How can one binder satisfy a helical surface where oily leucine and valine side chains lie beside arginines and glutamates? The hydrocarbon favors being covered, while charges are costly to bury without partners. This was the problem facing a nanobody against urease subunit gamma from Jannaschia sp.

Target: MNLTPREKDKLLISLAAMVARGRLERGCKLNHPEAIALITDYVVEGARDGRAVADLMEAGAHVITADQCMDGIAAMIHDVQVEATFPDGTKLVTVHHPIR

Starting nanobody: QVQLQESGGGSVQAGGSLTLSCAASGYTDSIDTMGWFRQAPGKENEGVAAIDFEEDYPTYADSVKGRFTISRDNAKDTVYLRMNSLKPEDTAIYYCASLVYDDEEGEYEIYWGQGTQVTVSS

Predicted structure:
């Protein structure tokens, strides 16, 4: 599954990530779209800050843990692919096995 | 499916206050969260605040914490964004948005309104 950001998807990701952060603050476990949104939002914001693709691939796998997700979510999500805008252009960032 | 109508936008001097409201109608029983985005000229959309409908828990972007308050009328599908200590950089079109969660598909759907202009002059 490829979650390439578009304007609509970007708004959805941003709002879902805000909700996910609030739910983690309360000790709630994340569902599938919340987990995707948090990882995707992390990559998008890191790209805007000019971080290297390799750094985002590595750090993106440490945004959330399996404990923070509902049962089965970590196993369902093999990769998160983000088409992210960097200061020097748009690049594809793939976070492999993002929930550990 | 879900229709959103914003109101309360306008012009105000720096330091002033405005309150935005957003009324949801249509298929509102499935709303999980409502919140606000903004888009300033030449900039990307920015999430501003959100409130979940299960616990009425507010979440804010760092840029507005302490100045903005989101709240919900429990008897209505209406949320409010009270904006205090407004700055010129808060100038933007503000969009109300709703997230509807589909348990069977495990996906969110997003709906948004037409937007309301907020202009803060120095």
């Amino acid at each position: 599954m490829n979650l390439t950001p578009r304007e609509k998807d970007k708004l959805l990701i941003s709002l879902a990530a805000m909700v996910a952060r609030g739910r983690l603050e309360r000790g709630c476990k994340l569902n599938h779209p919340e987990a995707i949104a948090l990882i995707t939002d992390y990559v998008v914001e890191g790209a805007r800050d000019g971080r290297a693709v390799a750094d985002l691939m590595e750090a993106g796998a440490h945004v959330i843990t399996a404990d923070q997700c509902m049962d089965g979510i970590a196993a369902m999500i093999h990769d998160v692919q983000v088409e992210a805008t960097f200061p020097d252009g748009t690049k594809l960032v793939t976070v492999h096995h993002p929930i550990r | 499916q879900v229709q959103l109508q914003e109101s309360g936008g306008g012009s105000v001097q720096a330091g002033g206050s405005l309150t935005l409201s957003c009324a949801a109608s249509g298929y509102t029983d499935s709303i999980d969260t409502m919140g606000w985005f903004r888009q300033a000229p030449g900039k990307e959309n920015e999430g501003v605040a959100a409130i979940d409908f299960e616990e009425d828990y507010p979440t804010y972007a760092d840029s507005v914490k302490g100045r903005f308050t989101i709240s919900r009328d429990n008897a209505k599908d209406t949320v409010y964004l009270r904006m205090n200590s407004l700055k010129p950089e808060d100038t933007a079109i503000y969009y109300c948005a709703s997230l509807v969660y589909d348990d069977e598909e495990g996906e969110y759907e997003i709906y948004w309104g037409q937007g309301t202009q907020v202009t803060v002059s120095s």

Residues are numbered sequentially along each chain, without an antibody scheme. Every structure and effect described here came from computational prediction, and none was measured.

## Step 1: Glu55Asp/Tyr108Ala

Per the model, Glu55Asp/Tyr108Ala probably left affinity about the same, and the starting design remained the incumbent, the best so far. In the CDR2 loop, Asp55 kept the salt bridge to target Arg26. In CDR3, Ala108 retained target Leu12 but lost Ala16, Pro33 and Glu34. New contacts elsewhere, including a salt bridge from binder Glu109 to target Lys8, may have compensated.

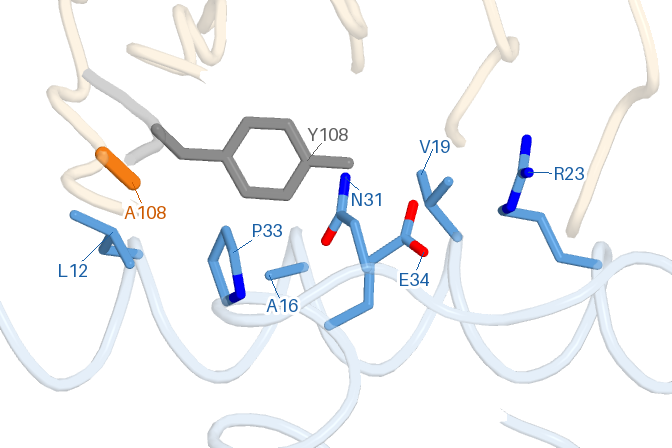
Tyr108Ala, with the old side chain gray, the new one orange and target residues, including Leu12, Ala16 and Pro33, blue. These views use one predicted model apiece and draw its polar contacts as dashes; the text follows the consensus of the predictions, so the two can differ.

## Step 2: Thr59Met/Ile110Met

Thr59Met/Ile110Met was flagged for a predicted affinity loss and set aside. In CDR2, Met59 extended threonine's contact with target Met18 to Val19 and Gly22. In CDR3, Met110 kept target Leu11 and Leu12 but lost Lys8, while binder Tyr108 slipped off Leu12. Neither swap could be blamed alone.

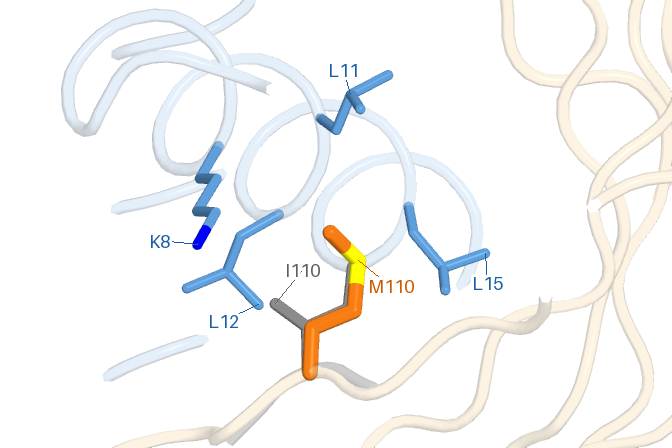
Ile110Met beside target Lys8, Leu11 and Leu12.

## Step 3: Glu54Arg/Gly106Phe

When Glu54Arg/Gly106Phe was introduced, predicted binding improved, giving a new incumbent. In CDR2, Glu54 had lacked a steady partner, whereas arginine paired with target Glu34, despite lying against the positive Arg23. In CDR3, Gly106 had only grazed target His32 and Met76. Phenylalanine rested against both and gained a backbone hydrogen bond with His32. Either the ion pair or the newly covered surface could have helped.

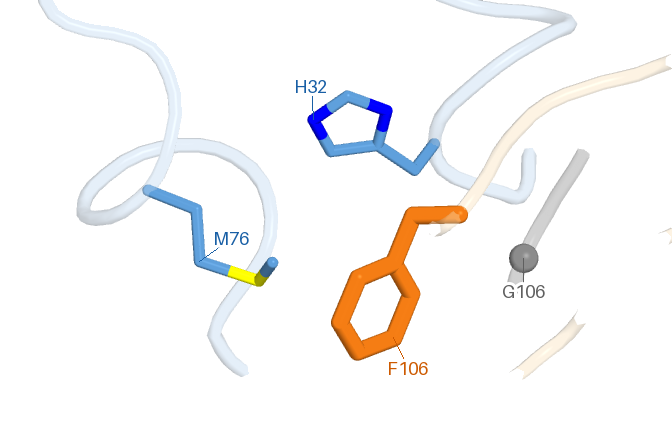
Gly106Phe beside target His32 and Met76.

## Step 4: Leu99Tyr/Phe106Tyr

Given Leu99Tyr/Phe106Tyr, modelled binding dropped sharply, and the incumbent stayed. In CDR3, Leu99 had sat against target Leu15 and Ala16, and tyrosine also reached Leu12. However, Tyr106 lost the hydrogen bond with target His32, and binder Thr33, Asn45 and Arg54 lost packing. A bulky ring at 99 may have shifted the binder on the helix.

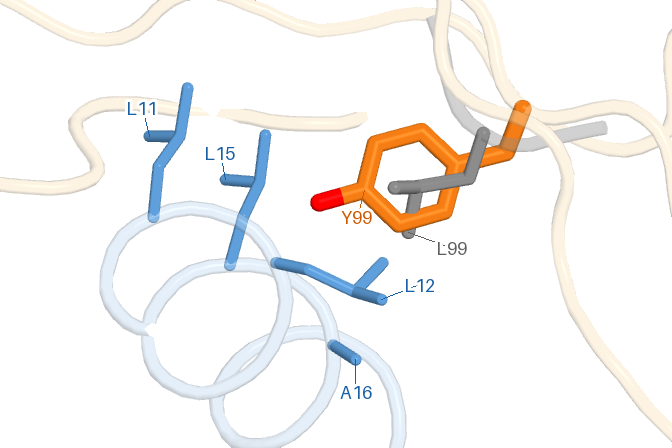
Leu99Tyr beside target Leu12, Leu15 and Ala16.

## Step 5: Asp52His/Leu99Trp

The Asp52His/Leu99Trp variant was predicted to engage the target far less strongly than the incumbent, and was discarded. It removed a CDR2 carboxylate that had paired with target Arg23 and Arg26, and put a large ring where leucine had fitted. Lost charge pairing and crowding were both plausible, but the binder could not be placed reliably enough to tell.

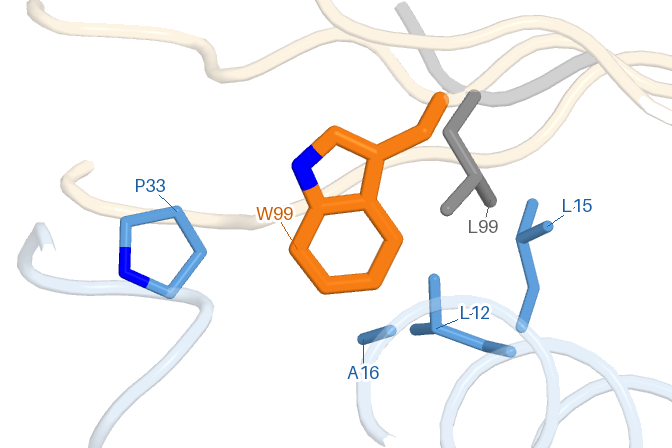
Leu99Trp with target Leu12, Leu15, Ala16 and Pro33.

## Step 6: Arg54Asn/Tyr108Asn

Per the model, Arg54Asn/Tyr108Asn probably lowered affinity greatly, so neither swap was kept. Asn54 gave up target Arg23 and Glu34. Tyr108 had spanned target Leu12, Ala16, Pro33 and Glu34, but asparagine reached only Pro33. Since alanine had been tolerated at 108 in another background, a polar amide near hydrocarbon may have mattered more than the missing ring.

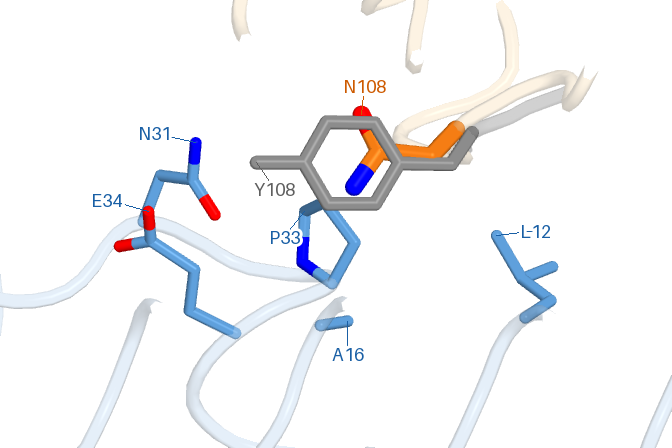
Tyr108Asn with target Leu12, Ala16, Pro33 and Glu34.

## Step 7: Arg54Glu/Glu55Asp

Arg54Glu/Glu55Asp registered as making little difference to predicted affinity, and the incumbent held. Glu54 found no lasting partner, and Asp55 kept target Arg26 but lost Arg23, which paired with binder Asp32. The bridge from Arg54 to target Glu34 thus looked dispensable, pointing indirectly to binder Phe106 for the earlier gain.

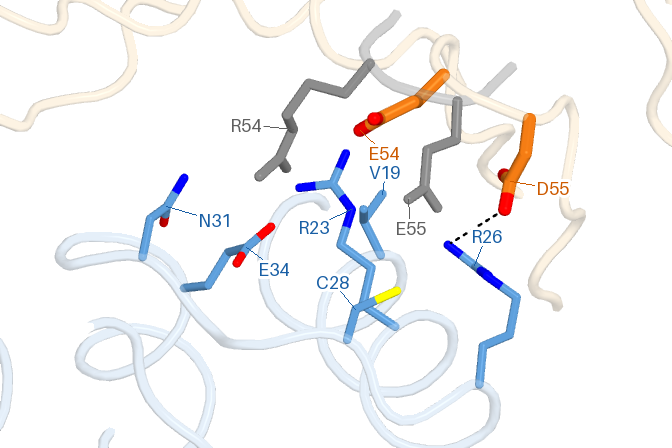
Arg54Glu/Glu55Asp with target Arg23, Arg26 and Glu34.

## Step 8: Tyr57Leu/Tyr101Asp

When Tyr57Leu/Tyr101Asp entered the incumbent, computed binding weakened, and the pair was dropped. In CDR2, Leu57 stayed on target Arg26 but traded Gly22 for Cys28. In CDR3, Asp101 only brushed target Pro33, where tyrosine had rested. Binder Asp52 also lost its bridge to target Arg26. Flat rings suit the faces of proline and arginine, so either tyrosine may have been missed.

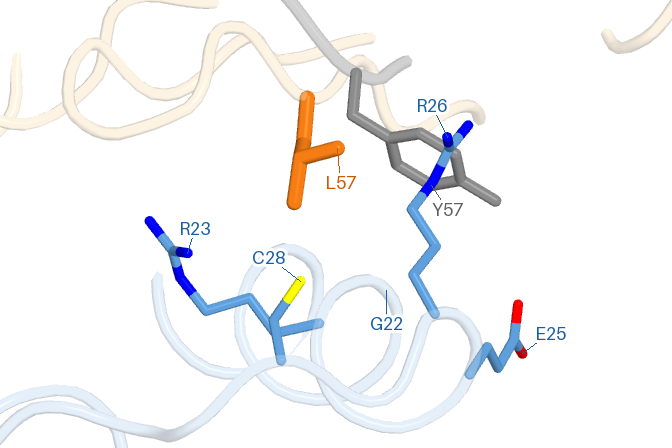
Tyr57Leu with target Gly22, Arg26 and Cys28.

## Step 9: Leu99Tyr/Ile110Val

With Leu99Tyr/Ile110Val, expected binding fell steeply, leaving the incumbent in place. Tyr99 kept leucine's partners, but the shorter Val110 lost target Lys8 and Leu11, holding only Leu12. Farther off, binder Arg54 lost target Arg23 and Glu34, and binder Phe106 lost its hydrogen bond, suggesting that a local misfit had spread.

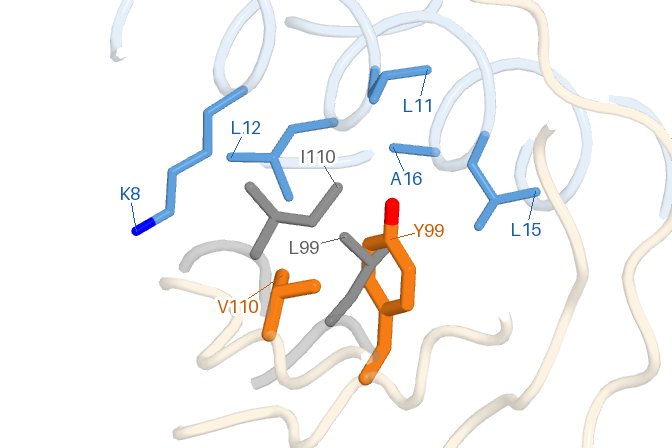
Leu99Tyr/Ile110Val with target Lys8, Leu11, Leu12, Leu15 and Ala16.

## Step 10: Asp52Ser/Tyr101Gln

The Asp52Ser/Tyr101Gln variant engaged the target less strongly than the incumbent in the model, and was not retained. Neutral Ser52 could not replace the salt bridges to target Arg23 and Arg26, and Gln101 scarcely reached target Pro33. Either charge pairing or ring packing could have accounted for the loss.

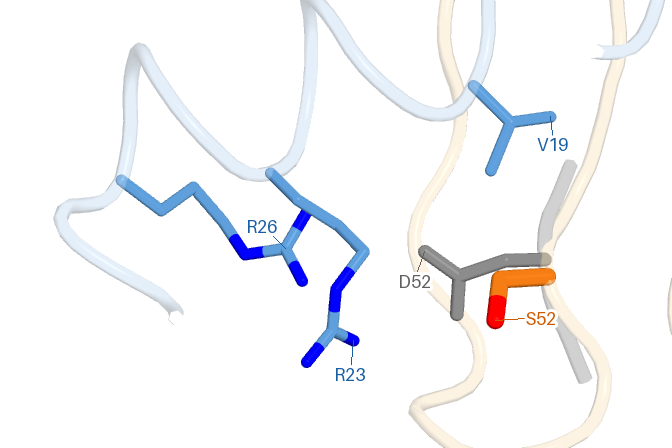
Asp52Ser with target Val19, Arg23 and Arg26.

## Step 11: Thr59Pro/Tyr108Asn

Per the model, Thr59Pro/Tyr108Asn probably cut affinity severely, and it was rejected. Thr59 had touched target Met18, and Tyr108 the patch around target Pro33, but no reliable arrangement emerged for their replacements. Proline may have distorted the backbone, and asparagine may again have suited that patch poorly.

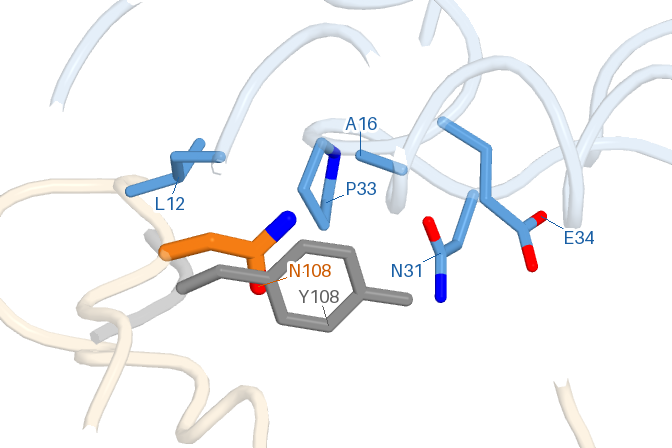
Tyr108Asn with target Leu12, Ala16, Pro33 and Glu34.

## Step 12: Thr33Ile/Glu55Asp

Thr33Ile/Glu55Asp was flagged for a predicted affinity gain, and both swaps joined the incumbent. In CDR1, Ile33 kept threonine's contact with target Val19, now with a wholly nonpolar side chain. Asp55 held target Arg26 and released Arg23, while binder Tyr57 and Tyr108 gained hydrogen bonds to target Glu25 and Glu34, respectively. Asp55 had appeared in two neutral steps, making isoleucine the likelier contributor, though it was not tested alone.

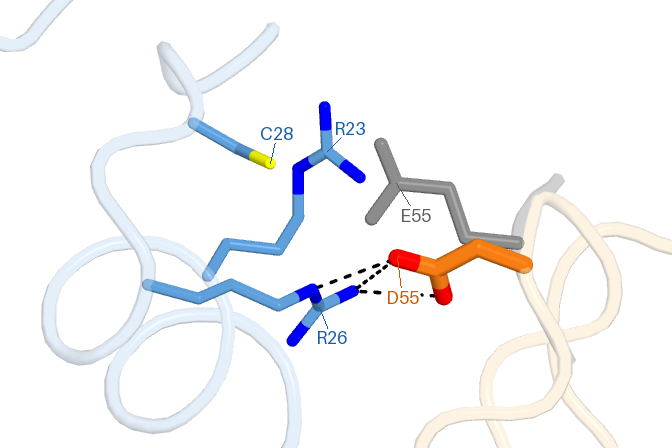
Glu55Asp with target Arg23, Arg26 and Cys28.

## Step 13: Asp56Asn/Ile110Met

When Asp56Asn/Ile110Met was added, modelled binding improved, and this became the incumbent. Position 56 in CDR2 had no stable target contact before or after. Met110 touched target Lys8, Leu11 and Leu12, as isoleucine had, and binder Glu109 lost its bridge to Lys8. These contacts did not explain the gain, and Met110 had earlier belonged to a losing pair.

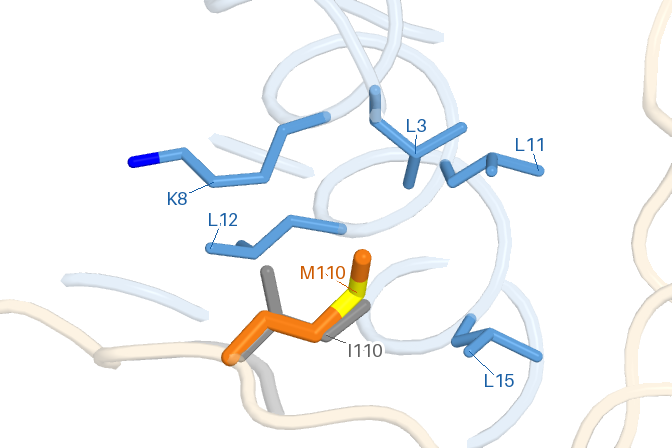
Ile110Met with target Leu3, Lys8, Leu11 and Leu12.

## Step 14: Leu99Tyr/Phe106Tyr

Given Leu99Tyr/Phe106Tyr in this newer background, predicted binding again dropped sharply, and the incumbent stood. This time Tyr106 preserved phenylalanine's contacts. Tyr99 hydrogen-bonded to the backbone of target Leu11 but lost Ala16, and binder Tyr108 came away from target Leu12 and Ala16. That strengthened the suspicion of crowding at 99.

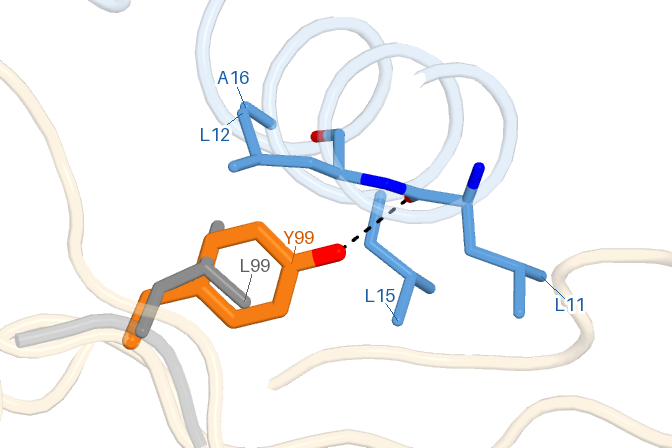
Leu99Tyr with target Leu11, Leu12, Leu15 and Ala16.

## Step 15: Arg54Ile/Leu99Ile

The Arg54Ile/Leu99Ile variant was computed to engage the target much less strongly than the incumbent, and went no further. Ile54 lost the bridge to target Glu34 and hardly met Arg23. Ile99 kept target Leu12 and Leu15 but lost Ala16. Because losing Arg54 had once been tolerated, leucine's shape may have mattered as well as its size.

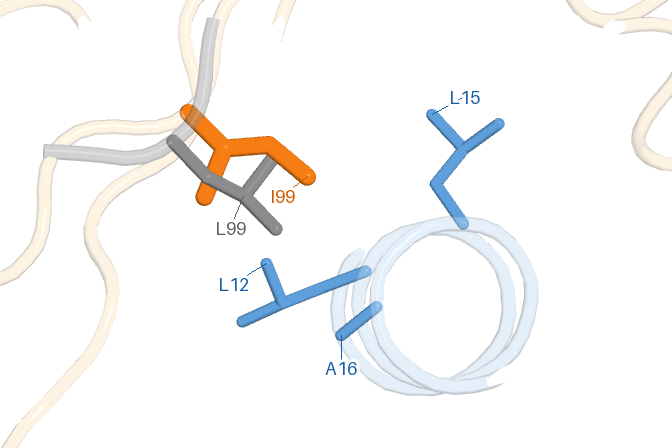
Leu99Ile with target Leu12, Leu15 and Ala16.

## Step 16: Asp55Glu/Tyr57Leu

Per the model, Asp55Glu/Tyr57Leu probably lowered affinity by a wide margin, so the incumbent remained. Glu55 switched its salt bridge from target Arg26 to Arg23, and Leu57 lacked tyrosine's hydrogen bond to target Glu25. Binder Asp52 also let go of target Arg26 and Val19. Together, the swaps seemed to unravel the polar network around that arginine.

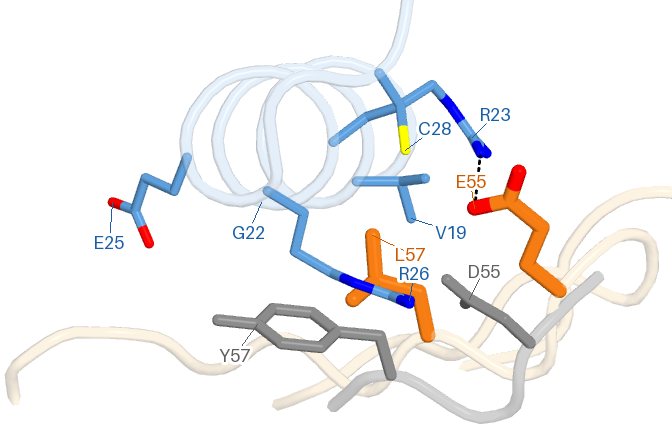
Asp55Glu/Tyr57Leu with target Arg23, Glu25 and Arg26.

## Step 17: Tyr57His/Tyr101Gly

Tyr57His/Tyr101Gly drew a flag for a predicted affinity loss and was not adopted. His57 lay against target Arg26 and hydrogen-bonded to it, but lost Gly22 and Glu25. Gly101 had no side chain to cover target Pro33. Shorter reach at either position could have been responsible.

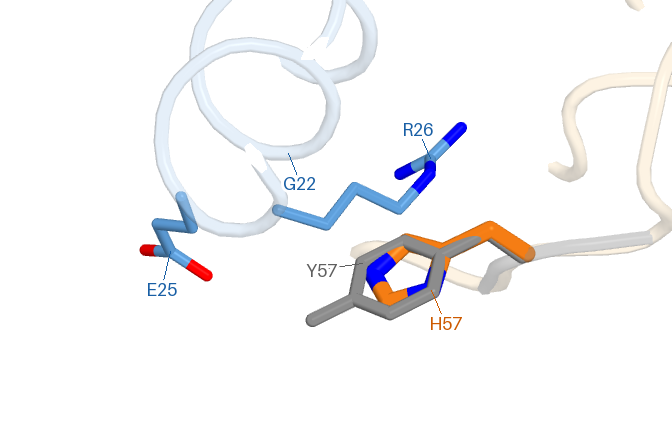
Tyr57His with target Gly22, Glu25 and Arg26.

## The resulting design

The best design came from step 13 and carried Thr33Ile/Glu54Arg/Glu55Asp/Asp56Asn/Gly106Phe/Ile110Met. Its interface was confidently modelled, and its predicted binding was far better than that of the starting nanobody.

Final nanobody: QVQLQESGGGSVQAGGSLTLSCAASGYTDSIDIMGWFRQAPGKENEGVAAIDFRDNYPTYADSVKGRFTISRDNAKDTVYLRMNSLKPEDTAIYYCASLVYDDEEFEYEMYWGQGTQVTVSS

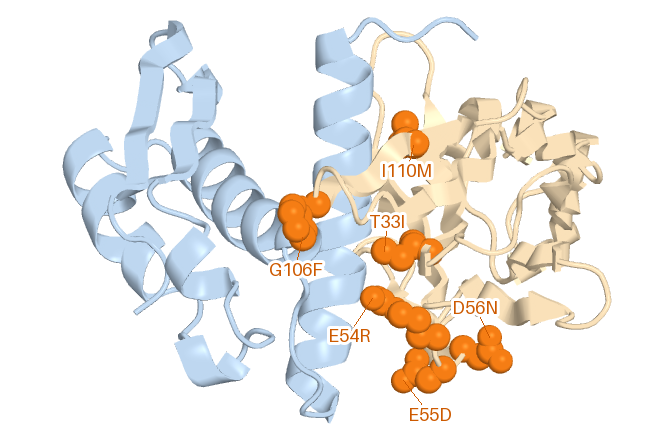
The final complex, with the target pale blue, the binder pale orange and the side chains changed from the start as orange spheres.

Because swaps came in pairs, the preferences of single positions remained inferences. Along the target's oily stretch from Leu11 to Val19, the predictions favored fitted nonpolar side chains on the binder: leucine at 99, isoleucine at 33, and methionine or isoleucine at 110. Around target His32, Pro33 and Met76, they favored the rings of binder Phe106, Tyr101 and Tyr108, although alanine at 108 was once tolerated. Opposite target Arg23, Glu25 and Arg26, they favored acids at binder 52 and 55 with tyrosine at 57, while 54 accepted either charge.

The predictions disfavored every pair that replaced binder Leu99, Asp52, Tyr57, Thr59 or Tyr101, or that placed asparagine at 108. Overall, they favored a binder that covered the hydrophobic helix without crowding it and met the neighboring arginines with carboxylates.